# Side-chain replacements in a nanobody against a Fic family toxin

The target was the Fic family toxin component of a toxin-antitoxin system from Eubacteriales.

Target sequence: MLDSALANPFQSFGDEELYPSIQAKAAQLCFGIVKNHPMVDGNKRLGTHVMLVFLALNGYELSYTQKELSGTILDLASGKIGAEDMLQWIISHQK

Starting nanobody (VHH), numbered sequentially rather than by an antibody scheme: QVQLQESGGGLVQPGGSLRLSCAASGTDFSKNLMGWYRQAPGKERELVASINSRGSTNYAESVEGRFTISRDNVKNTLYLQMNSLKPEDTAMYYCRDYYSGSWGQGTQVTVSS

Predicted structure:
Amino acid sequence: MLDSALANPFQSFGDEELYPSIQAKAAQLCFGIVKNHPMVDGNKRLGTHVMLVFLALNGYELSYTQKELSGTILDLASGKIGAEDMLQWIISHQK
Amino acid sequence: QVQLQESGGGLVQPGGSLRLSCAASGTDFSKNLMGWYRQAPGKERELVASINSRGSTNYAESVEGRFTISRDNVKNTLYLQMNSLKPEDTAMYYCRDYYSGSWGQGTQVTVSS
């Protein structure tokens, strides 16, 4: 269920959020959908779109080429990079 | 609760050097992506450098080659070595923990003759 994957980054332990920053949530959304989502097909594209929409709704715009984004998402999907690398990519490409 | 405390700012002449420190507590520092930001008067806060848990760094174009970000995971301290300082580097400098989203209080760097 897509709603479950969208909710995971907002989970808390006691009084503390697991992923408090917007950028960390966005990276974890993308990672969770791309690497650990139960759906097989289209996960890279879905994870990318969810991440970008989430950032935009929270007032963050990114600057990138399609080649940069596609390459980074492929690296994430293949396990070459992880959620932290995705987070670092996000903050490095914020307008 | 995450606490970040910057230090090492000051007044320095153009061409000089400063080393900023950020002491972190209340977080698992060794696993966090960390960064330095700066804000000049009348300008937006901008990313200067970042370093991830494995030591991979990224720099703003304006400081590349002059500034070096580093971390000491034993002391839970983030550093910014600033060399060849210019008047345009004058700003309040902040450290940030990207998982918590927390900011430090800032340390002022002033580059003036």

All structures and binding outcomes described here were predicted by computation, and none was measured in a laboratory.

## 1. R54Y

Replacing R54 in CDR2 with tyrosine made the nanobody far less likely to bind, by the model. The arginine had formed a salt bridge with target D85, whereas the tyrosine candidate could not be placed on the target with confidence. A neutral, rigid ring was probably a poor substitute for a flexible, positive side chain beside this acidic residue. The starting sequence remained the working design.

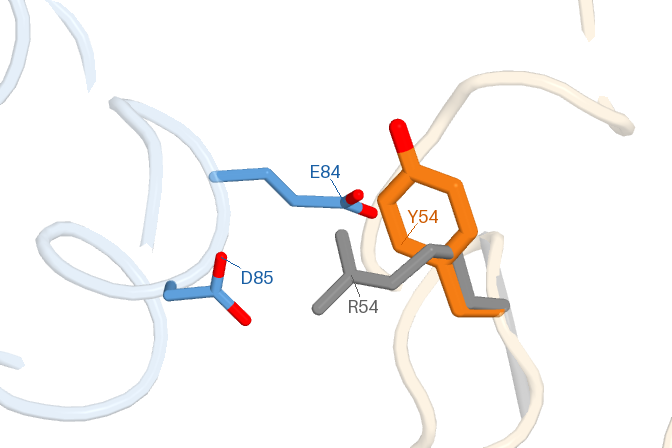
R54Y overlaid on the earlier pose, with the old side chain in gray, the new one in orange and target E84 and D85 in blue. Throughout, dashed lines are the polar contacts of just the one model drawn; the discussion ignores those that don't recur across predictions.

## 2. S100I

The CDR3 replacement S100I was computed to be roughly neutral. Serine had grazed target P20 and S21, and isoleucine grazed only P20. The neighboring binder residue Y99 gained packing against target Y19 and E84, but this brought no net predicted benefit, and the candidate was not adopted.

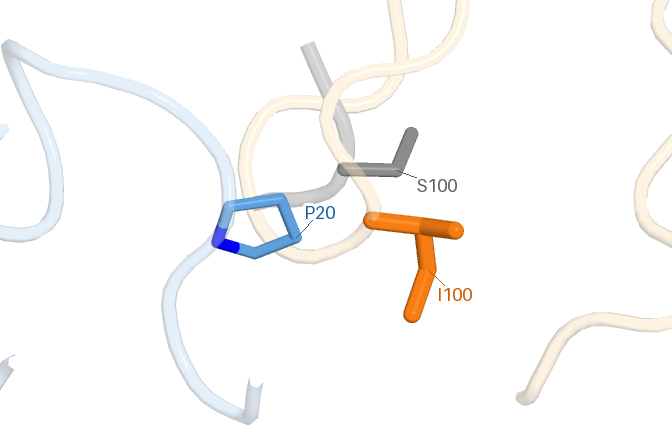
S100I beside target P20.

## 3. Y98L

With Y98L in CDR3, the model rated the nanobody far more likely to bind. Like tyrosine, leucine packed against target I91 and hydrogen-bonded through its backbone to target S21. The difference appeared next door, where binder Y99 gained packing against target P20 and a further backbone hydrogen bond to S21. A smaller aliphatic side chain may have fitted I91 in a way that let the loop settle more closely. This candidate became the working design.

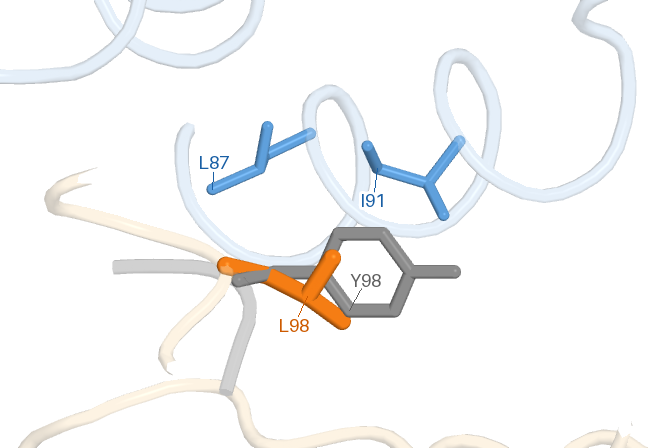
Y98L with target L87 and I91.

## 4. G26H/L33H/Y99K

The combination G26H/L33H/Y99K was computed to be strongly unfavorable and was discarded. In CDR1, G26 had made no lasting contact, but L33 had packed against target L87 and Q88. In CDR3, Y99 had rested on target P20 and A24 while its backbone bonded to S21. No reliable pose emerged for the candidate. Putting polar or charged groups at these packing positions plausibly disrupted the interface, although the individual effects could not be separated.

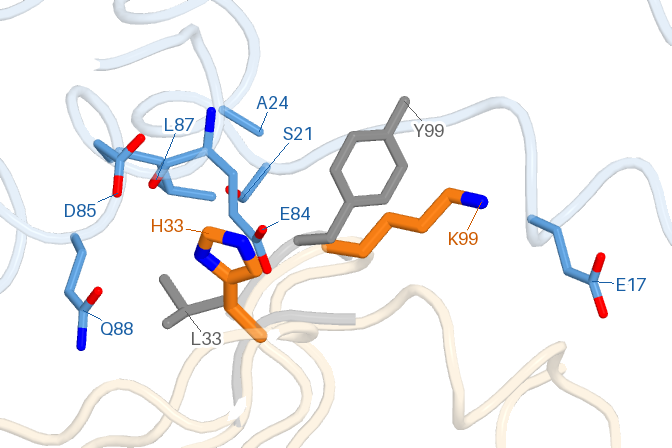
L33H and Y99K overlaid on the earlier pose, near target S21, A24, L87 and Q88.

## 5. L98F

L98F left the nanobody less likely to bind, by the model. Phenylalanine preserved this CDR3 position's packing against target I91 and its backbone hydrogen bond to target S21. Elsewhere, binder L33 gained contact with I91, while binder Y99 lost its packing against target A24. Since both phenylalanine and tyrosine fared worse than leucine, the site appeared to prefer a branched aliphatic side chain to an aromatic ring. L98 was retained.

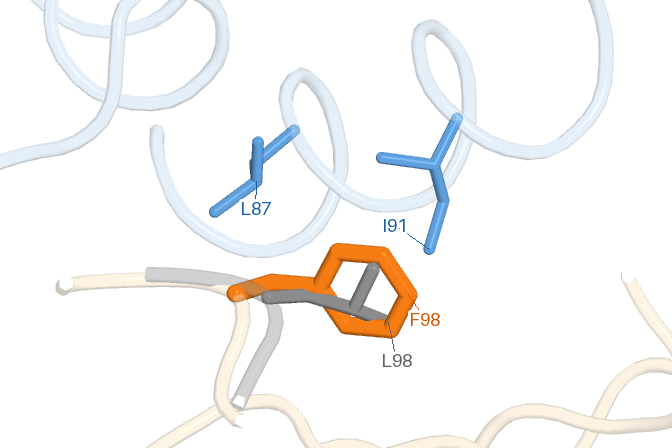
L98F with target L87 and I91.

## 6. R54G/S56D/R96K

An unfavorable result was computed for R54G/S56D/R96K. In CDR2, glycine removed the salt bridges that R54 made with target E84 and D85 in the working design. D56 kept the backbone hydrogen bond to target Q88 but brought a negative charge close to D85. In CDR3, K96 lacked the arginine's faint contacts with target Q23 and I91. Poorer charge complementarity was a likely cause, though no replacement was isolated here, and none was kept.

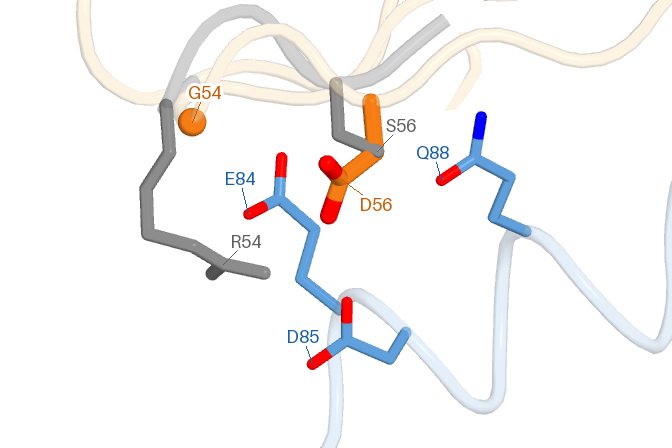
S56D and R54G near target E84, D85 and Q88.

## 7. G26R

G26R in CDR1 left the modelled likelihood of binding about the same. Neither glycine nor arginine held a steady contact with the target, which suggested that the added positive charge had found no lasting partner. The working design was unchanged.

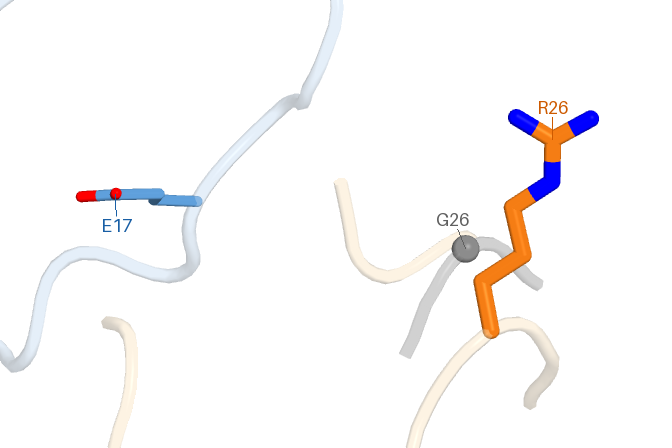
G26R shown with target E17.

## 8. G26K

The candidate carrying G26K was computed to be neither favorable nor unfavorable. Lysine, like the glycine it replaced, did not consistently engage the target. Together with the arginine result, this implied that the position lay outside the functional interface, and G26 stayed.

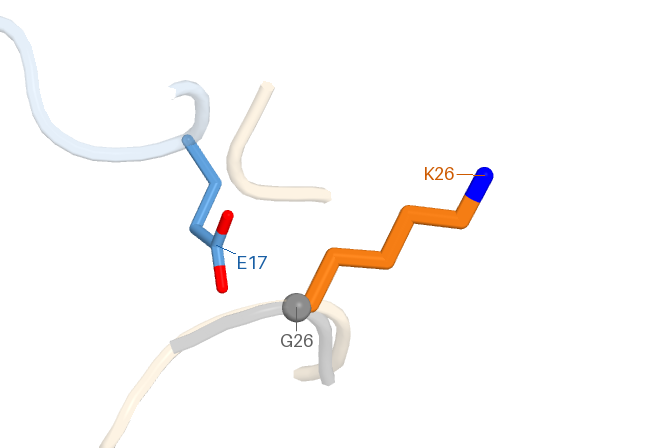
G26K shown with target E17.

## 9. R54F

By the model, R54F made binding far less likely. The CDR2 arginine had paired with target E84 and D85, and with phenylalanine the nanobody had no dependable placement. The ring offered these carboxylates neither a positive charge nor a hydrogen-bond donor. As tyrosine had behaved similarly, aromatic bulk seemed ill suited to the acidic patch with or without a hydroxyl group. R54 was retained.

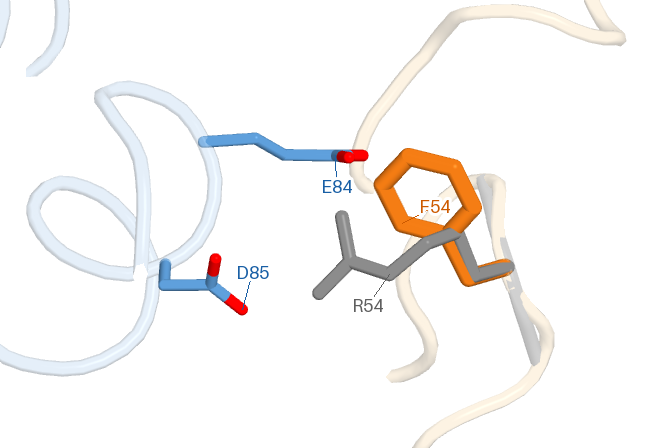
R54F superimposed on the earlier pose, beside target E84 and D85.

## 10. T27V/L33Y/Y99T

T27V/L33Y/Y99T was strongly unfavorable in the computation and was not carried forward. T27 in CDR1 had no stable contact to lose, whereas L33 had lain against target L87 and Q88, and Y99 against target P20 and A24. The candidate's pose was too uncertain to assign new contacts. Tyrosine may have crowded position 33, or threonine may have been too short to replace the ring at 99, but the combination could not distinguish these explanations.

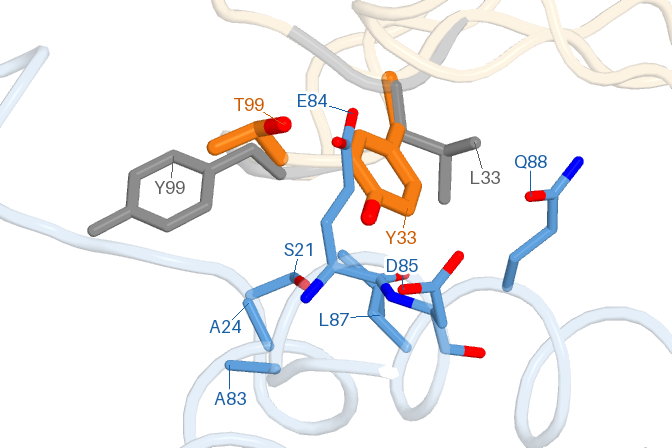
Y99T and L33Y overlaid on the earlier pose, near target S21, A24, E84, L87 and Q88.

## 11. T57Y

With T57Y in CDR2, the nanobody was about as likely to bind as before, by the model. Threonine and tyrosine each only brushed target Q88. The larger ring gained no real packing, suggesting that this side chain was poorly placed to contribute. The working design kept T57.

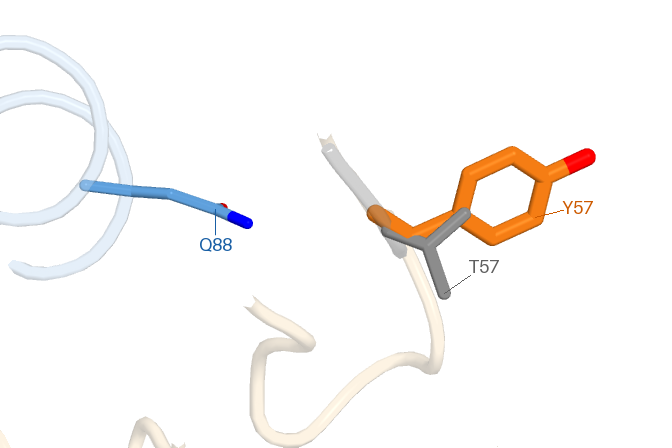
T57Y beside target Q88.

## 12. N32G/R54M/G101E

The model found N32G/R54M/G101E far less likely to bind, and the candidate was dropped. N32 in CDR1 and G101 in CDR3 had made only marginal contact, with target E84 and S21 respectively, while R54 had formed salt bridges with target E84 and D85. No trustworthy pose was obtained. Losing the arginine's charge fitted the earlier results at position 54, but added flexibility at 32 or a new side chain at 101 could also have contributed.

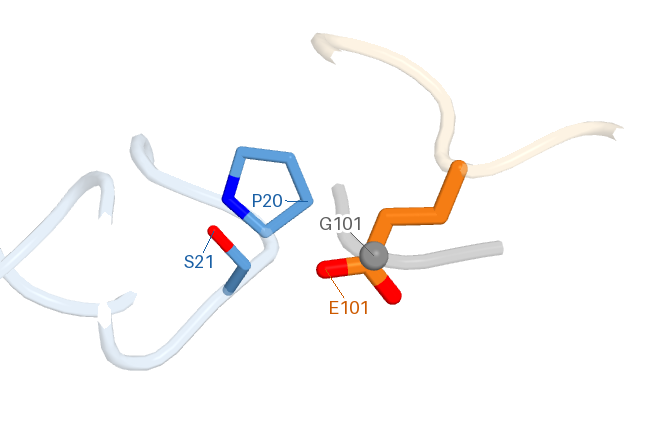
G101E with target P20 and S21.

## 13. S100I

S100I, this time made on the working design containing L98, was computed to be favorable. Serine had lightly touched target Y19, P20 and S21, and isoleucine lightly touched target E16, P20 and S21, so the contacts did not explain the gain. The same CDR3 replacement had been neutral alongside Y98, which suggested that its effect depended on the rest of the loop. The working design now carried Y98L/S100I.

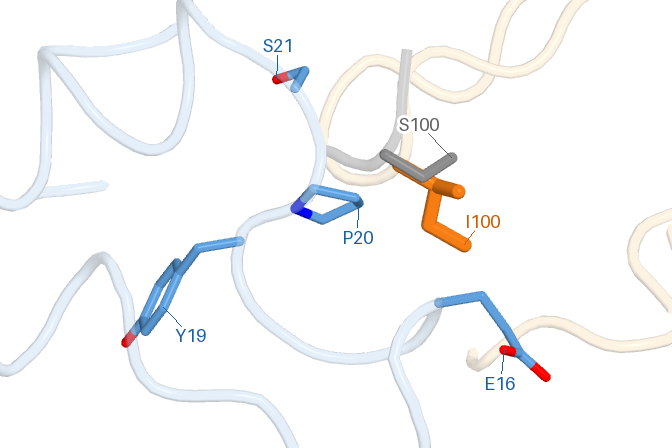
S100I among target E16, Y19, P20 and S21.

## 14. G101I

G101I in CDR3 made the nanobody far less likely to bind, according to the model. Glycine had only skimmed target S21, whereas isoleucine packed against target Y19 and formed a backbone-to-backbone hydrogen bond with it. Binder Y99, however, lost a backbone hydrogen bond to S21. The loop may have needed glycine's small size or conformational freedom to align with S21, a cost that the new contacts did not offset. G101 was retained.

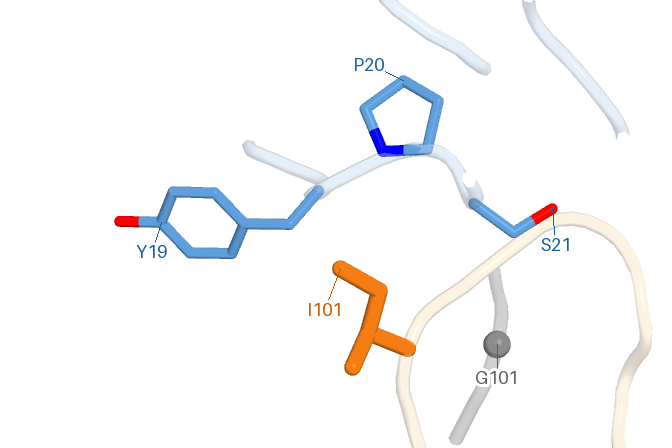
G101I with target Y19, P20 and S21.

## 15. R96S

Little change in the likelihood of binding was computed for R96S in CDR3. Arginine had barely reached target Q23, and serine made no persistent contact. The long, charged side chain therefore seemed to contribute little here. The replacement was not adopted.

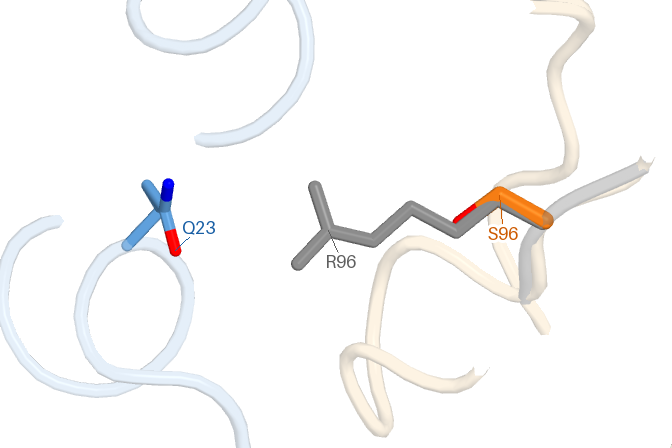
R96S shown with target Q23.

## 16. S56R

The CDR2 replacement S56R was computed to be essentially neutral. Arginine preserved the backbone hydrogen bond to target Q88 and added a salt bridge with target D85. Binder R54 already paired with D85, so the extra attraction may only have balanced the cost of ordering and desolvating a long side chain. S56 remained in the working design.

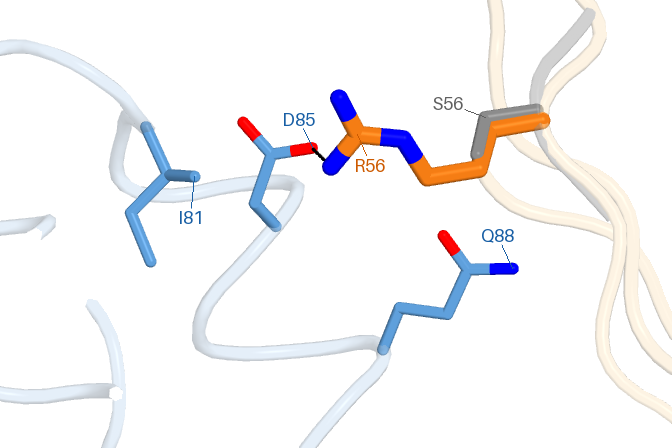
S56R near target I81, D85 and Q88.

## 17. L33F/S53G/Y99I

Binding was far less likely with L33F/S53G/Y99I, by the model, and the candidate was set aside. L33 had packed against target L87 and Q88, S53 in CDR2 had bonded to target E84 through both backbone and side chain, and the Y99 backbone had bonded to target S21. The new complex could not be modelled with confidence. Hydrophobic residues at 33 and 99 did not suffice in this combination, though their shapes could not be judged apart from the loss of the serine hydroxyl.

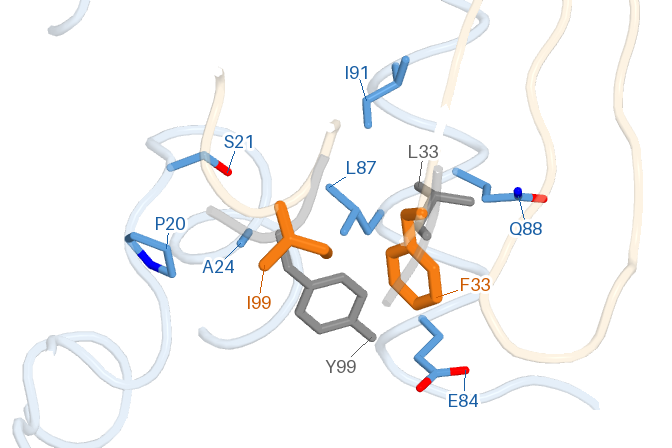
Y99I and L33F with target P20, S21, A24, L87 and Q88.

## 18. N32H/N52T/N58I

The combination N32H/N52T/N58I made the nanobody more likely to bind, by the model. In CDR1, H32 grazed target E84 as asparagine had, while the adjacent L33 gained a backbone hydrogen bond to E84. In CDR2, T52 kept the packing against target E84 and Q88 but gave up hydrogen bonds to target D85 and Q88. I58 exchanged a hydrogen bond to target S92 for packing against Q88 and S92.

Close packing along the target helix may have been worth more than polar bonds for which water competes, although no single replacement could be credited. All three entered the working design.

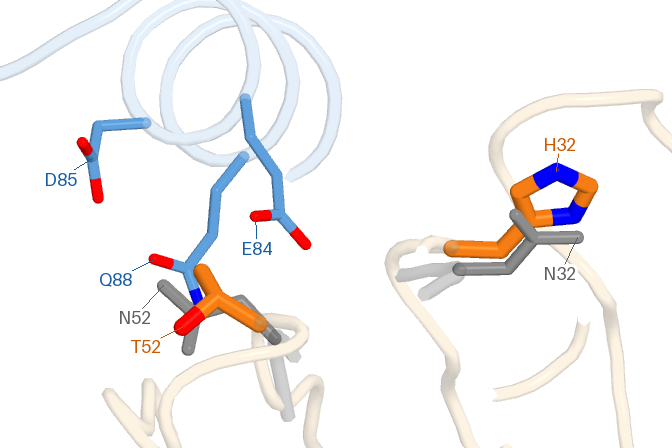
N52T and N32H near target E84, D85 and Q88.

## 19. L33N/T57G/I100T

L33N/T57G/I100T was computed to be strongly unfavorable and was not kept. L33 had packed against target L87 and Q88 and bonded through its backbone to target E84. T57 had only brushed Q88, and I100 had made glancing contact with target Y19, P20 and S21. The candidate yielded no reliable pose. A polar amide facing L87 was a plausible cause, but the smaller residues at 57 and 100 may have shared responsibility.

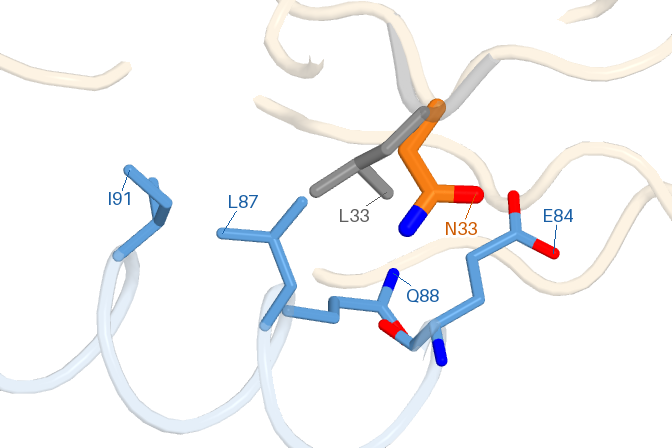
L33N overlaid on the earlier pose, with target E84, L87, Q88 and I91.

## Final design and predicted preferences of the target

Candidate 18 was the best design overall. It carried N32H/N52T/N58I/Y98L/S100I, had a confidently predicted interface and was far more likely to bind than the starting nanobody, by the model.

Final sequence: QVQLQESGGGLVQPGGSLRLSCAASGTDFSKHLMGWYRQAPGKERELVASITSRGSTIYAESVEGRFTISRDNVKNTLYLQMNSLKPEDTAMYYCRDLYIGSWGQGTQVTVSS

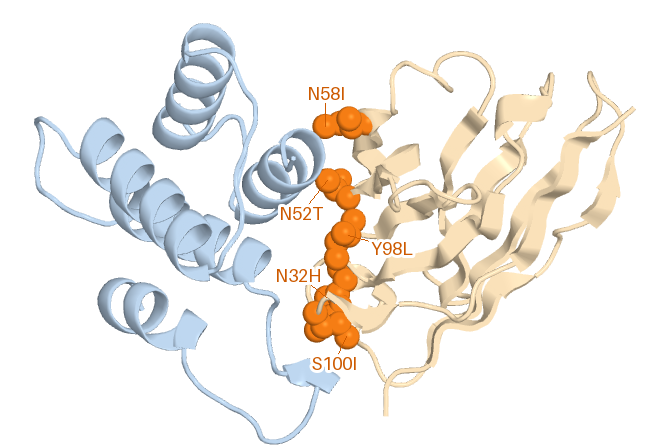
The final complex, with the target in pale blue, the binder in pale orange and the side chains that differ from the start as orange spheres.

The predictions favored a binder that engaged both the target's helical surface from E84 to S92 and its loop around P20 and S21. At the acidic end of the helix, they favored arginine at binder position 54, paired with target D85, alongside S53 hydrogen-bonded to target E84. Along the helix, compact or aliphatic binder side chains supplied the packing: T52 against E84 and Q88, L33 against L87 and Q88, I58 against Q88 and S92, and framework L47 against I91. Binder S50 and the backbone of S56 added hydrogen bonds to Q88. The support for H32, T52 and I58 applied only to the set.

In CDR3, the predictions preferred leucine to an aromatic ring at position 98, against target I91. Binder Y99 packed against target P20 and A24, and the backbones of L98 and Y99 held target S21. Isoleucine at 100 helped once L98 was present, and glycine was the best residue tried at 101.

The predictions argued against uncharged residues at binder position 54, particularly aromatic ones, and against bulk at 101. An acidic residue at 56 and replacements of L33 or Y99 also appeared risky, though these were tested only in combinations. The single replacements at 26, 57 and 96 offered no predicted gain. Nor were additional contacts a dependable guide: an extra salt bridge to target D85 changed little, and new contacts with target Y19 accompanied a large predicted loss when a backbone bond to S21 was given up.